# Reading the substitutions in a nanobody against a TonB family protein

The target is a TonB family C-terminal domain-containing protein from Algoriphagus.

Target sequence: MKTNAKPIIMTTLMMFMIFFMNVQEGTAQTQEVHQEVDVMPQPPGGMSGLMAFMSENLKYPEQAKEKGVEGVVIVSFVVQKDGSISNPEILRGIGAGCDEEAIRVVKAFPSWTPGEKDGEKVNTQIQLPVKYML

Starting nanobody, numbered sequentially: QWQLVESGGGLVQAGGSLRLSCTASGFTFSEYIMGWYRQTAGNEREWVAFILPGGQAWYADSVKGRFTISRDNAKNTVYLQMNSLKPEDTAVYYCATTDLRLRVGRRPRDYWGQGTPVTVSS

The predicted pose of the binder on its target:
């Protein structure tokens, strides 16, 4: 009997094929992040502006001051191709609130000029050392 | 105790190349941003290039595409490869540590070398 079973199966297969195609196209939401680029992202005011921003905004946590904690925190973040900052994370921490403070300051960055590779603006990973010294 | 010793400067004709070296001692070199600065007579030192511990580097607009900063953390050494030199690059070149300090902390321990003179003749 060539009735309702074949049309149902064909309709189901078309829906699955369309569904699979849409799921595969979802990879367009994934953005490549570059560690090496032709032109590095620029903070506002250049490296001098970055140093001034850190000096004005980074706070020594009270716990770290009380315990005499010093050292270097390495914070990773991404300068997006639109200049926005994303994905801050600690690669090397020293604790006592210093790691969280470094993240807070990175999240407070104004927009940067994005990096470039092959003439195109790209997402670029930065690994920034933050020094705590009493 | 902290020391930075530059070398590699000299006299070179326009269009030529030089490689500066800076060897550090007395601190944990691998934890610091290292930089090159230069100074002409009567002017403040200007930054030329910075390099992060992980090797990412920034350059002043005037040297982009001509200069390359690099570091060898195992040798406690930072380099500046200077290509396509111009008379305007004539200066004393200084190696320095640079760190991102807390506003309320003690004065940073930025250390400077003695400098290495570079003269680019036309």
């Amino acid at each position: 009997m060539k009735t309702n079973a074949k049309p149902i199966i064909m309709t189901t297969l078309m829906m699955f094929m369309i569904f699979f195609m849409n799921v595969q196209e979802g990879t367009a939401q994934t953005q490549e992040v570059h560690q090496e680029v032709d032109v590095m992202p620029q903070p506002p005011g250049g490296m001098s502006g970055l140093m001034a921003f850190m000096s004005e905004n980074l706070k020594y946590p009270e716990q770290a001051k009380e315990k005499g904690v010093e050292g270097v925190v390495i914070v990773s973040f991404v300068v997006q191709k639109d200049g926005s900052i994303s994905n801050p994370e600690i690669l090397r921490g020293i604790g006592a609130g210093c790691d969280e403070e470094a993240i807070r300051v990175v999240k407070a960055f104004p927009s940067w000029t994005p990096g470039e590779k092959d003439g195109e603006k790209v997402n670029t990973q930065i690994q920034l050392p933050v020094k705590y010294m009493l | 105790q902290w020391q930075l010793v530059e070398s590699g400067g000299g006299l070179v004709q326009a269009g030529g190349s030089l490689r500066l070296s800076c060897t550090a001692s007395g601190f944990t070199f691998s934890e610091y941003i290292m930089g090159w600065y230069r100074q002409t007579a009567g002017n403040e030192r200007e930054w030329v290039a910075f390099i992060l511990p992980g090797g990412q580097a920034w350059y002043a607009d005037s040297v982009k595409g001509r200069f390359t900063i690099s570091r060898d953390n195992a040798k406690n050494t930072v380099y500046l490869q200077m290509n396509s030199l111009k008379p305007e690059d004539t200066a004393v070149y200084y190696c320095a540590t640079t760190d991102l300090r807390l506003r309320v902390g003690r004065r940073p321990r930025d250390y400077w070398g003695q400098g290495t003179p570079v003269t680019v003749s036309s």

All structures and outcomes here are computed predictions, and none has been tested experimentally.

## 1. Q56G and L102H

Binder Q56, in CDR2, lies against target M40 and I126 and hydrogen-bonds to the backbone of Q125 and Q127. Binder L102, in CDR3, contacts target L58, K59, Y60 and Y132.

The pair is worth a look because it impairs predicted binding, leaving the starting design as the reference, the best so far. The mutant has no reliable pose. Glycine cannot make side-chain hydrogen bonds, and histidine may suit a largely hydrophobic patch less well than leucine, so either could be responsible.

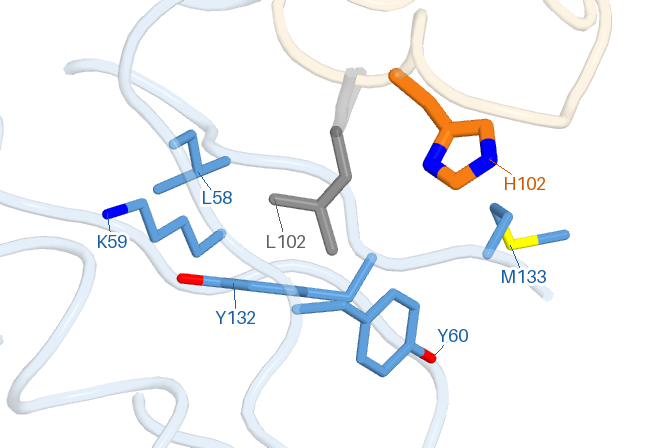
L102H beside target L58, K59, Y60 and Y132, with the old side chain gray, the new one orange and target residues blue. In every panel, a dashed line is a polar contact in that particular model; the description keeps to bonds found in a majority of the models.

## 2. I33V and W58Y

Binder I33, in CDR1, rests on target P129. Binder W58, in CDR2, covers target M40, M47 and I126 and hydrogen-bonds to the P41 backbone.

Predicted binding drops sharply, and the reference stays. The mutant cannot be placed with confidence. Both substitutions look conservative, but both remove hydrophobic surface, and tyrosine probably cannot reproduce the hydrogen-bond geometry of the indole NH.

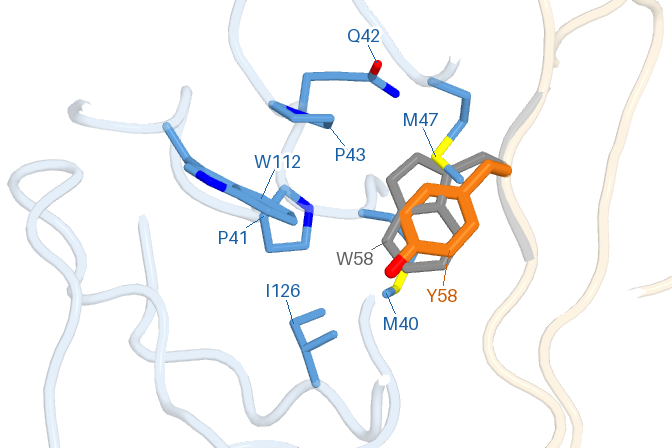
W58Y, laid onto the earlier design's pose, near target M40, P41, M47 and I126.

## 3. W58F and L102E

This mutant changes binder W58, on target M40, P41, M47 and I126, and binder L102, on the patch around target Y60.

The modelled interaction loses a great deal of strength against the reference, which is kept. No trustworthy pose emerges. Phenylalanine has no side-chain donor for target P41, and glutamate would be costly to bury where leucine sits, so both may contribute.

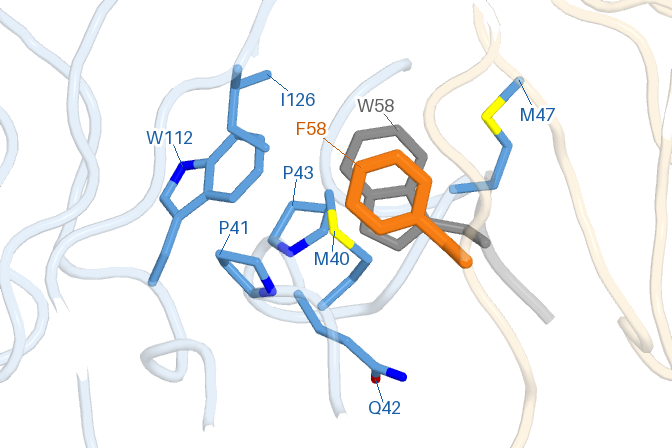
W58F with target M40, P41, M47 and I126.

## 4. L102I and R103K

In CDR3, binder L102 sits against target L58, K59, Y60 and Y132, while binder R103 leans on S55 in a target helix.

By the model's reckoning, this mutant is about as good a binder as the reference, and it is not carried forward. Binder I102 keeps target L58, K59 and Y60 and forms a main-chain hydrogen bond with K131. Binder K103 only grazes target M133, and binder R101 picks up target K131 and M133. The loop seems to trade one set of contacts for a comparable one.

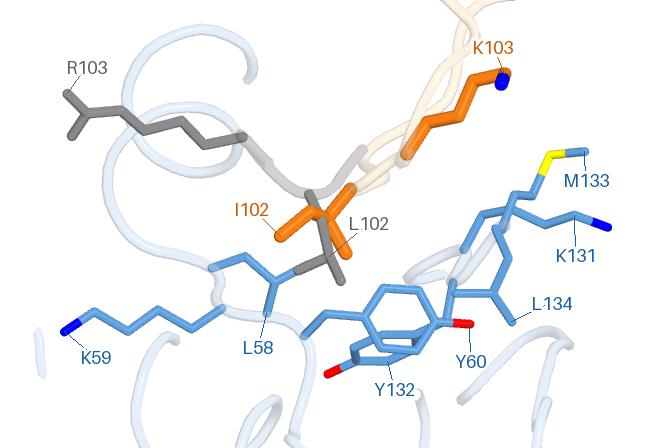
L102I and R103K with target L58, K59, Y60, K131 and M133.

## 5. L52F and R101S

Binder L52, in CDR2, only skims the target strand from I126 to P129. Binder R101, in CDR3, makes marginal contact with target M54, S55, L58 and K131.

These substitutions deserve attention because they improve predicted binding, and the mutant becomes the reference. Binder F52 packs against target M47, L128 and P129, while S101 has no lasting target contact. The larger ring probably fills a hydrophobic gap between helix and strand, though removing an arginine near target K131 could also help.

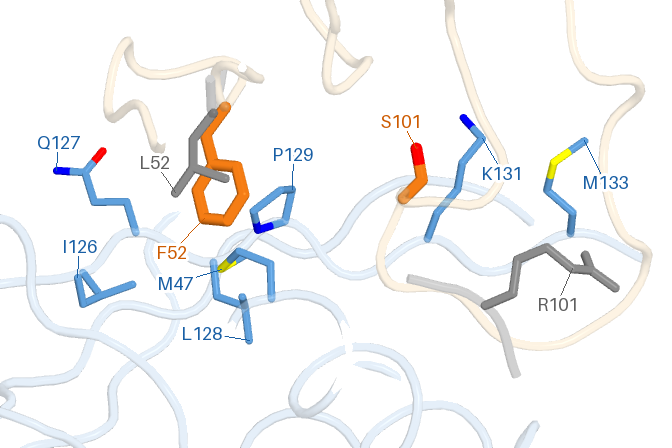
L52F and R101S with target M47, L128, P129 and K131.

## 6. F52Y and G105I

Binder F52 sits among target M47, L128 and P129, and binder G105, in CDR3, just brushes target M133.

Given these substitutions, computed binding drops steeply, so neither is kept. There is no dependable pose to inspect. The tyrosine hydroxyl may be buried without a partner, or isoleucine may forbid a loop shape that glycine allows.

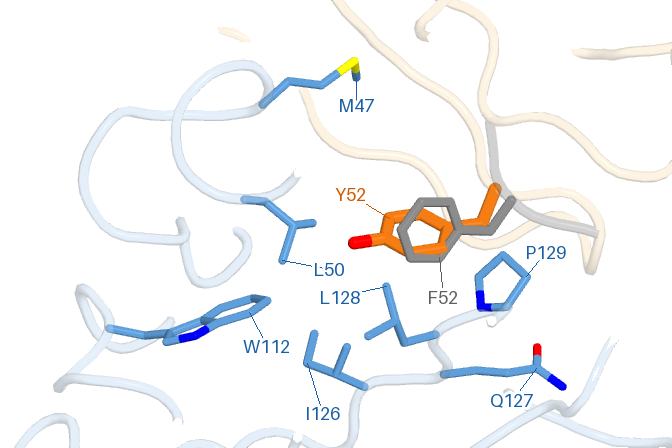
F52Y among target M47, L50, L128 and P129.

## 7. P53R and R103Y

Binder P53, in CDR2, rests on target P129. In the current reference, binder R103 makes only slight contact with target L58.

The predicted interaction loses much of its strength, and the reference stands. Binder R53 reaches target I74 but comes close to target R92, where repulsion between positive charges is a likely cost. Binder Y103 lies against target K131, and binder D99 gains a salt bridge to that lysine, so new contacts alone are no guarantee of a better design.

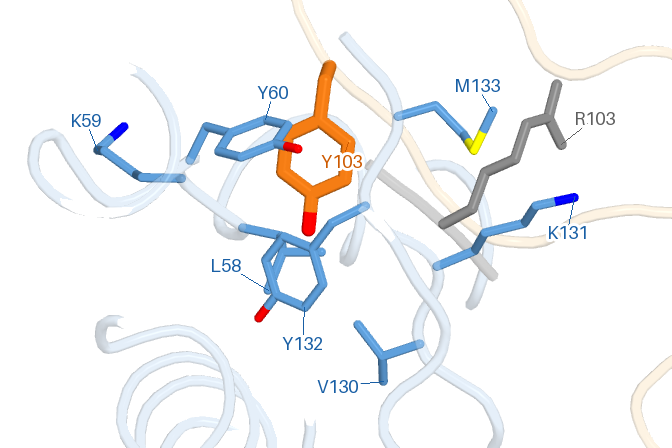
R103Y, with the old binder laid onto the new pose, near target L58, Y60, K131 and M133.

## 8. F52L and P108F

Binder F52, which contacts target M47, L128 and P129, goes back to leucine. Binder P108, in CDR3, lies against target M133 and becomes phenylalanine.

The model rates this mutant a weaker binder than the reference, and it is set aside. Binder L52 merely grazes target Q127 and P129, and F108 finds no steady partner. Since S101 is still present, this supports a role for the ring at 52, but the lost proline contact prevents a clean assignment.

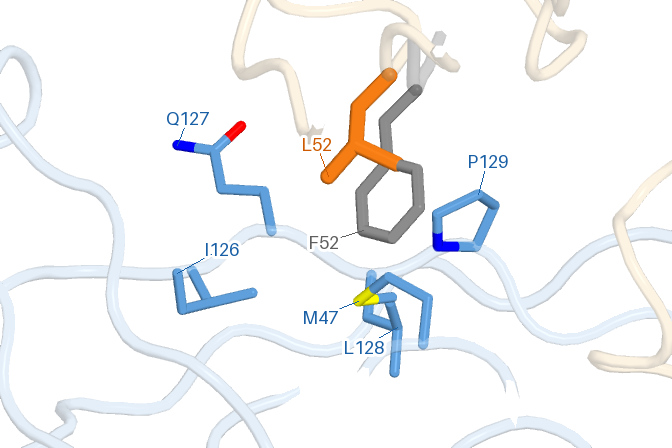
F52L with target M47 and I126 through P129.

## 9. Q56L and P108Y

Binder Q56 touches target M40 and I126 and hydrogen-bonds to the Q125 and Q127 backbone. Binder P108 contacts target M133.

This pair is notable because it severely impairs modelled binding, and the reference is unchanged. The mutant's placement is uncertain. Leucine offers hydrophobic bulk but no amide for the target backbone, which fits the earlier loss with glycine here. Replacing P108 may also disturb CDR3.

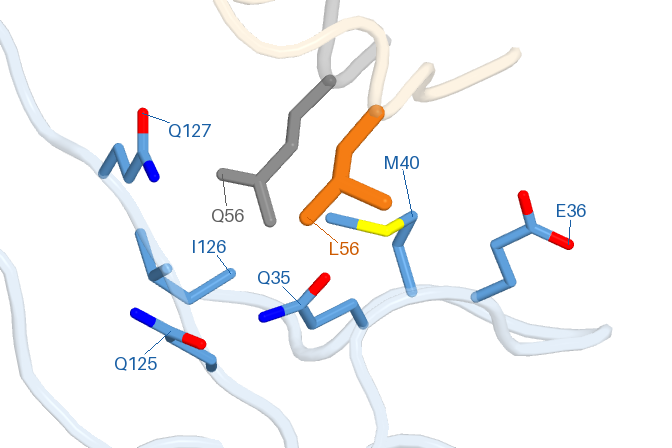
Q56L with target M40, Q125, I126 and Q127.

## 10. P53L and W58M

Both sites are in CDR2, where binder P53 meets target P129 and binder W58 engages target M40, M47, I126 and the P41 backbone.

Expected binding falls far below that of the reference, which stays. Binder L53 touches target I74 and P129. Binder M58 touches target M40, Q42, P43 and M47, without the hydrogen bond. Nearby, binder F52 loses target L128 and P129, and binder Q56 loses its bond to target Q127. This suggests that CDR2 as a whole sits less well on the strand.

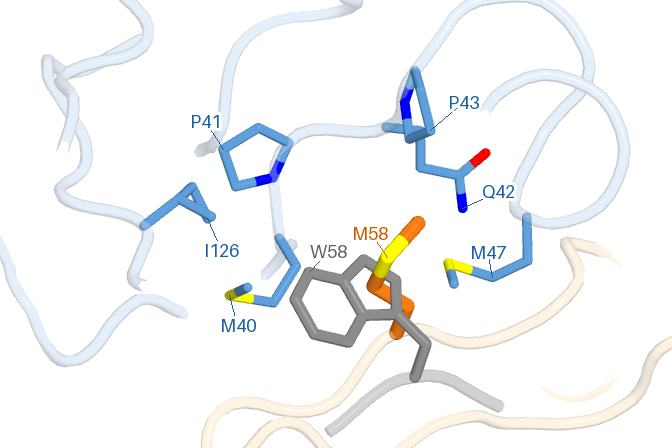
W58M with target M40, P41, Q42, P43 and M47.

## 11. P53I and V104Y

Binder P53 sits on target P129. Binder V104, in CDR3, contacts target Y60 and shares a main-chain hydrogen bond with M133.

The computed interaction is far weaker than that of the reference, and the mutant is dropped. Binder I53 contacts target I74 and P129, while binder Y104 touches target L134 in place of the valine's partners. Losing proline's backbone constraint may reshape CDR2, and the lost CDR3 contacts may add to the cost.

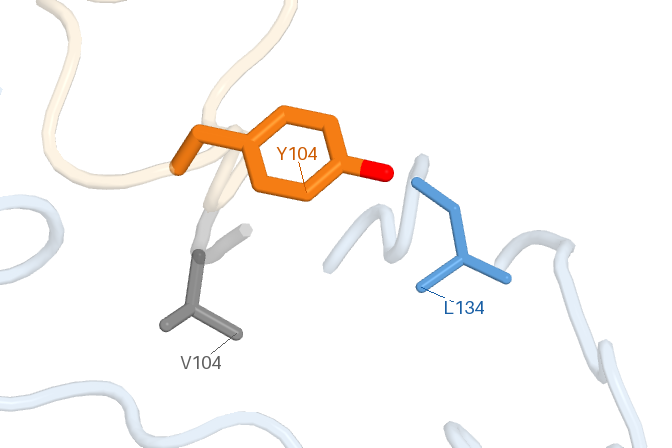
V104Y beside target L134, with the old binder laid onto the new pose.

## 12. Y32N and G54L

Binder Y32, in CDR1, lies against target K131 and hydrogen-bonds to it. Binder G54, in CDR2, has no consistent target contact.

By the model's reckoning, this mutant is a stronger binder, and it becomes the reference. Binder N32 keeps a hydrogen bond to target K131, and binder L54 reaches target I74 and Q127. New packing from an unused position is the likeliest explanation, although the two substitutions are not tested separately.

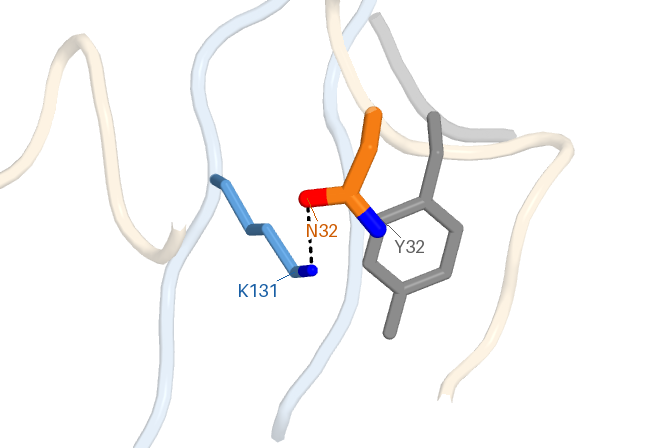
Y32N beside target K131.

## 13. P53G and S101F

Binder P53 still rests on target P129, and binder S101 now lightly brushes target M51 and K131.

The combination is instructive because it impairs predicted binding, so the reference holds. Binder G53 makes no steady contact, whereas binder F101 settles against target M47 and M51, and binder W47 and W58 gain contact with target M47. The added packing may fail to repay the loss of proline's contact and rigidity.

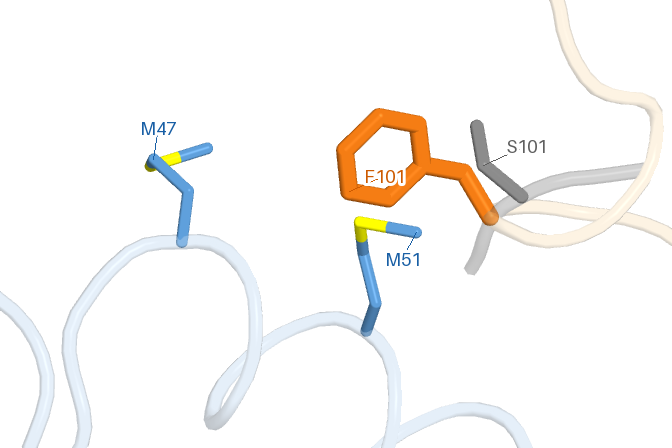
S101F with target M47 and M51.

## 14. N32R and R107N

Binder N32 hydrogen-bonds to target K131, and binder R107, in CDR3, scarcely reaches target S55.

Modelled binding stays about level, and the reference is retained. Binder R32 puts a positive charge near target K131 in place of the hydrogen bond, N107 has no stable contact, and binder D99 gains packing against target K131. The contacts do not clearly explain why the like charge is tolerated.

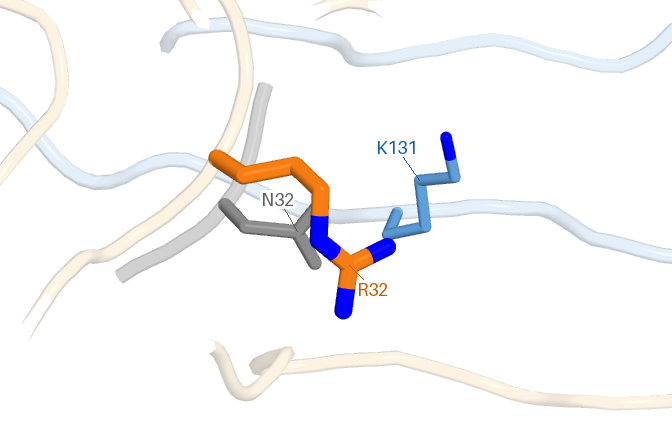
N32R beside target K131.

## 15. L102P and V104Y

CDR3 sits differently in this reference than at the start. Binder L102 contacts target L50, M51, L128 and P129, and binder V104 contacts target L58 and K59.

The predicted interaction gains strength, and both substitutions are kept. Binder P102 takes the patch of target L58, K59, Y60 and Y132, while binder Y104 spans target Y60, K65 and L134. Binder L100 gains target M54, and binder D99 gains target K131. Proline may hold the loop so that the tyrosine can pack broadly. V104Y also appears in a large loss alongside P53I, so that result is no verdict on the tyrosine alone.

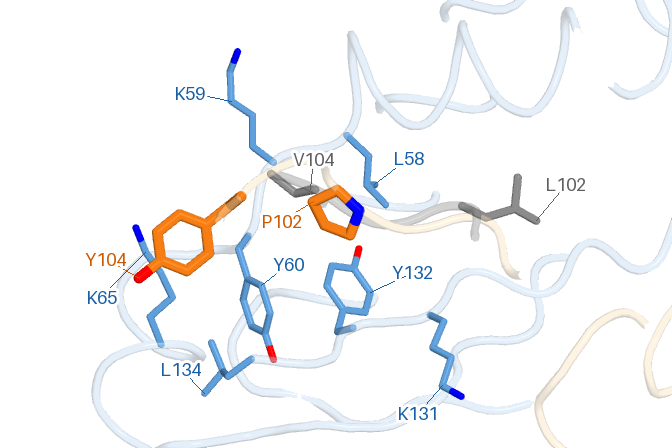
L102P and V104Y, with the old binder laid onto the new pose, near target L58, K59, Y60, K65, Y132 and L134.

## The best design and what the predictions favor

The best design carries Y32N, L52F, G54L, R101S, L102P and V104Y. It is predicted to bind far better than the start, with a confidently modelled interface.

Final sequence: QWQLVESGGGLVQAGGSLRLSCTASGFTFSENIMGWYRQTAGNEREWVAFIFPLGQAWYADSVKGRFTISRDNAKNTVYLQMNSLKPEDTAVYYCATTDLSPRYGRRPRDYWGQGTPVTVSS

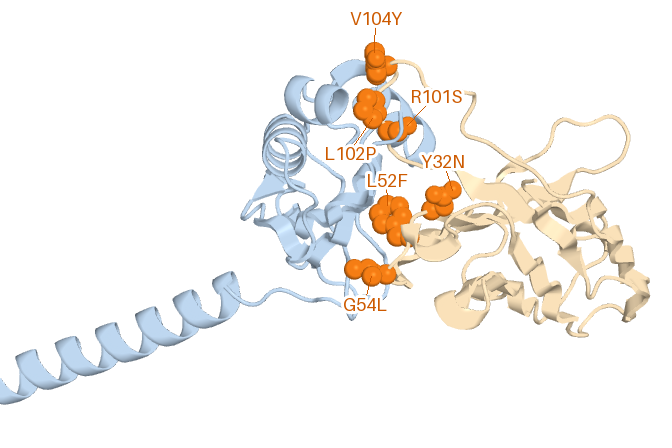
The final complex, with the target pale blue, the binder pale orange and side chains that differ from the start as orange spheres.

The predictions favor a CDR2 that combines hydrophobic packing with hydrogen bonds to the target backbone. That means phenylalanine at binder 52 against target M47, L128 and P129, proline at 53 on target P129, and leucine at 54 against target I74 and Q127. Binder Q56 and W58 cover target M40 and I126 while supplying the hydrogen bonds.

In CDR3, they favor binder L100 between the target's helix and strand, a nonpolar residue at 102, and in particular P102 with Y104 around target Y60. Binder positions 32 and 107 appear more forgiving.

They disfavor replacing binder P53, Q56 or W58, since every mutant that does so fares worse. Other things to treat with caution are a hydroxyl on the ring at 52, positive charge near target R92, histidine or glutamate at 102, and aromatics at 108. Because all substitutions come in pairs, each preference remains an inference, firmest where several mutants agree.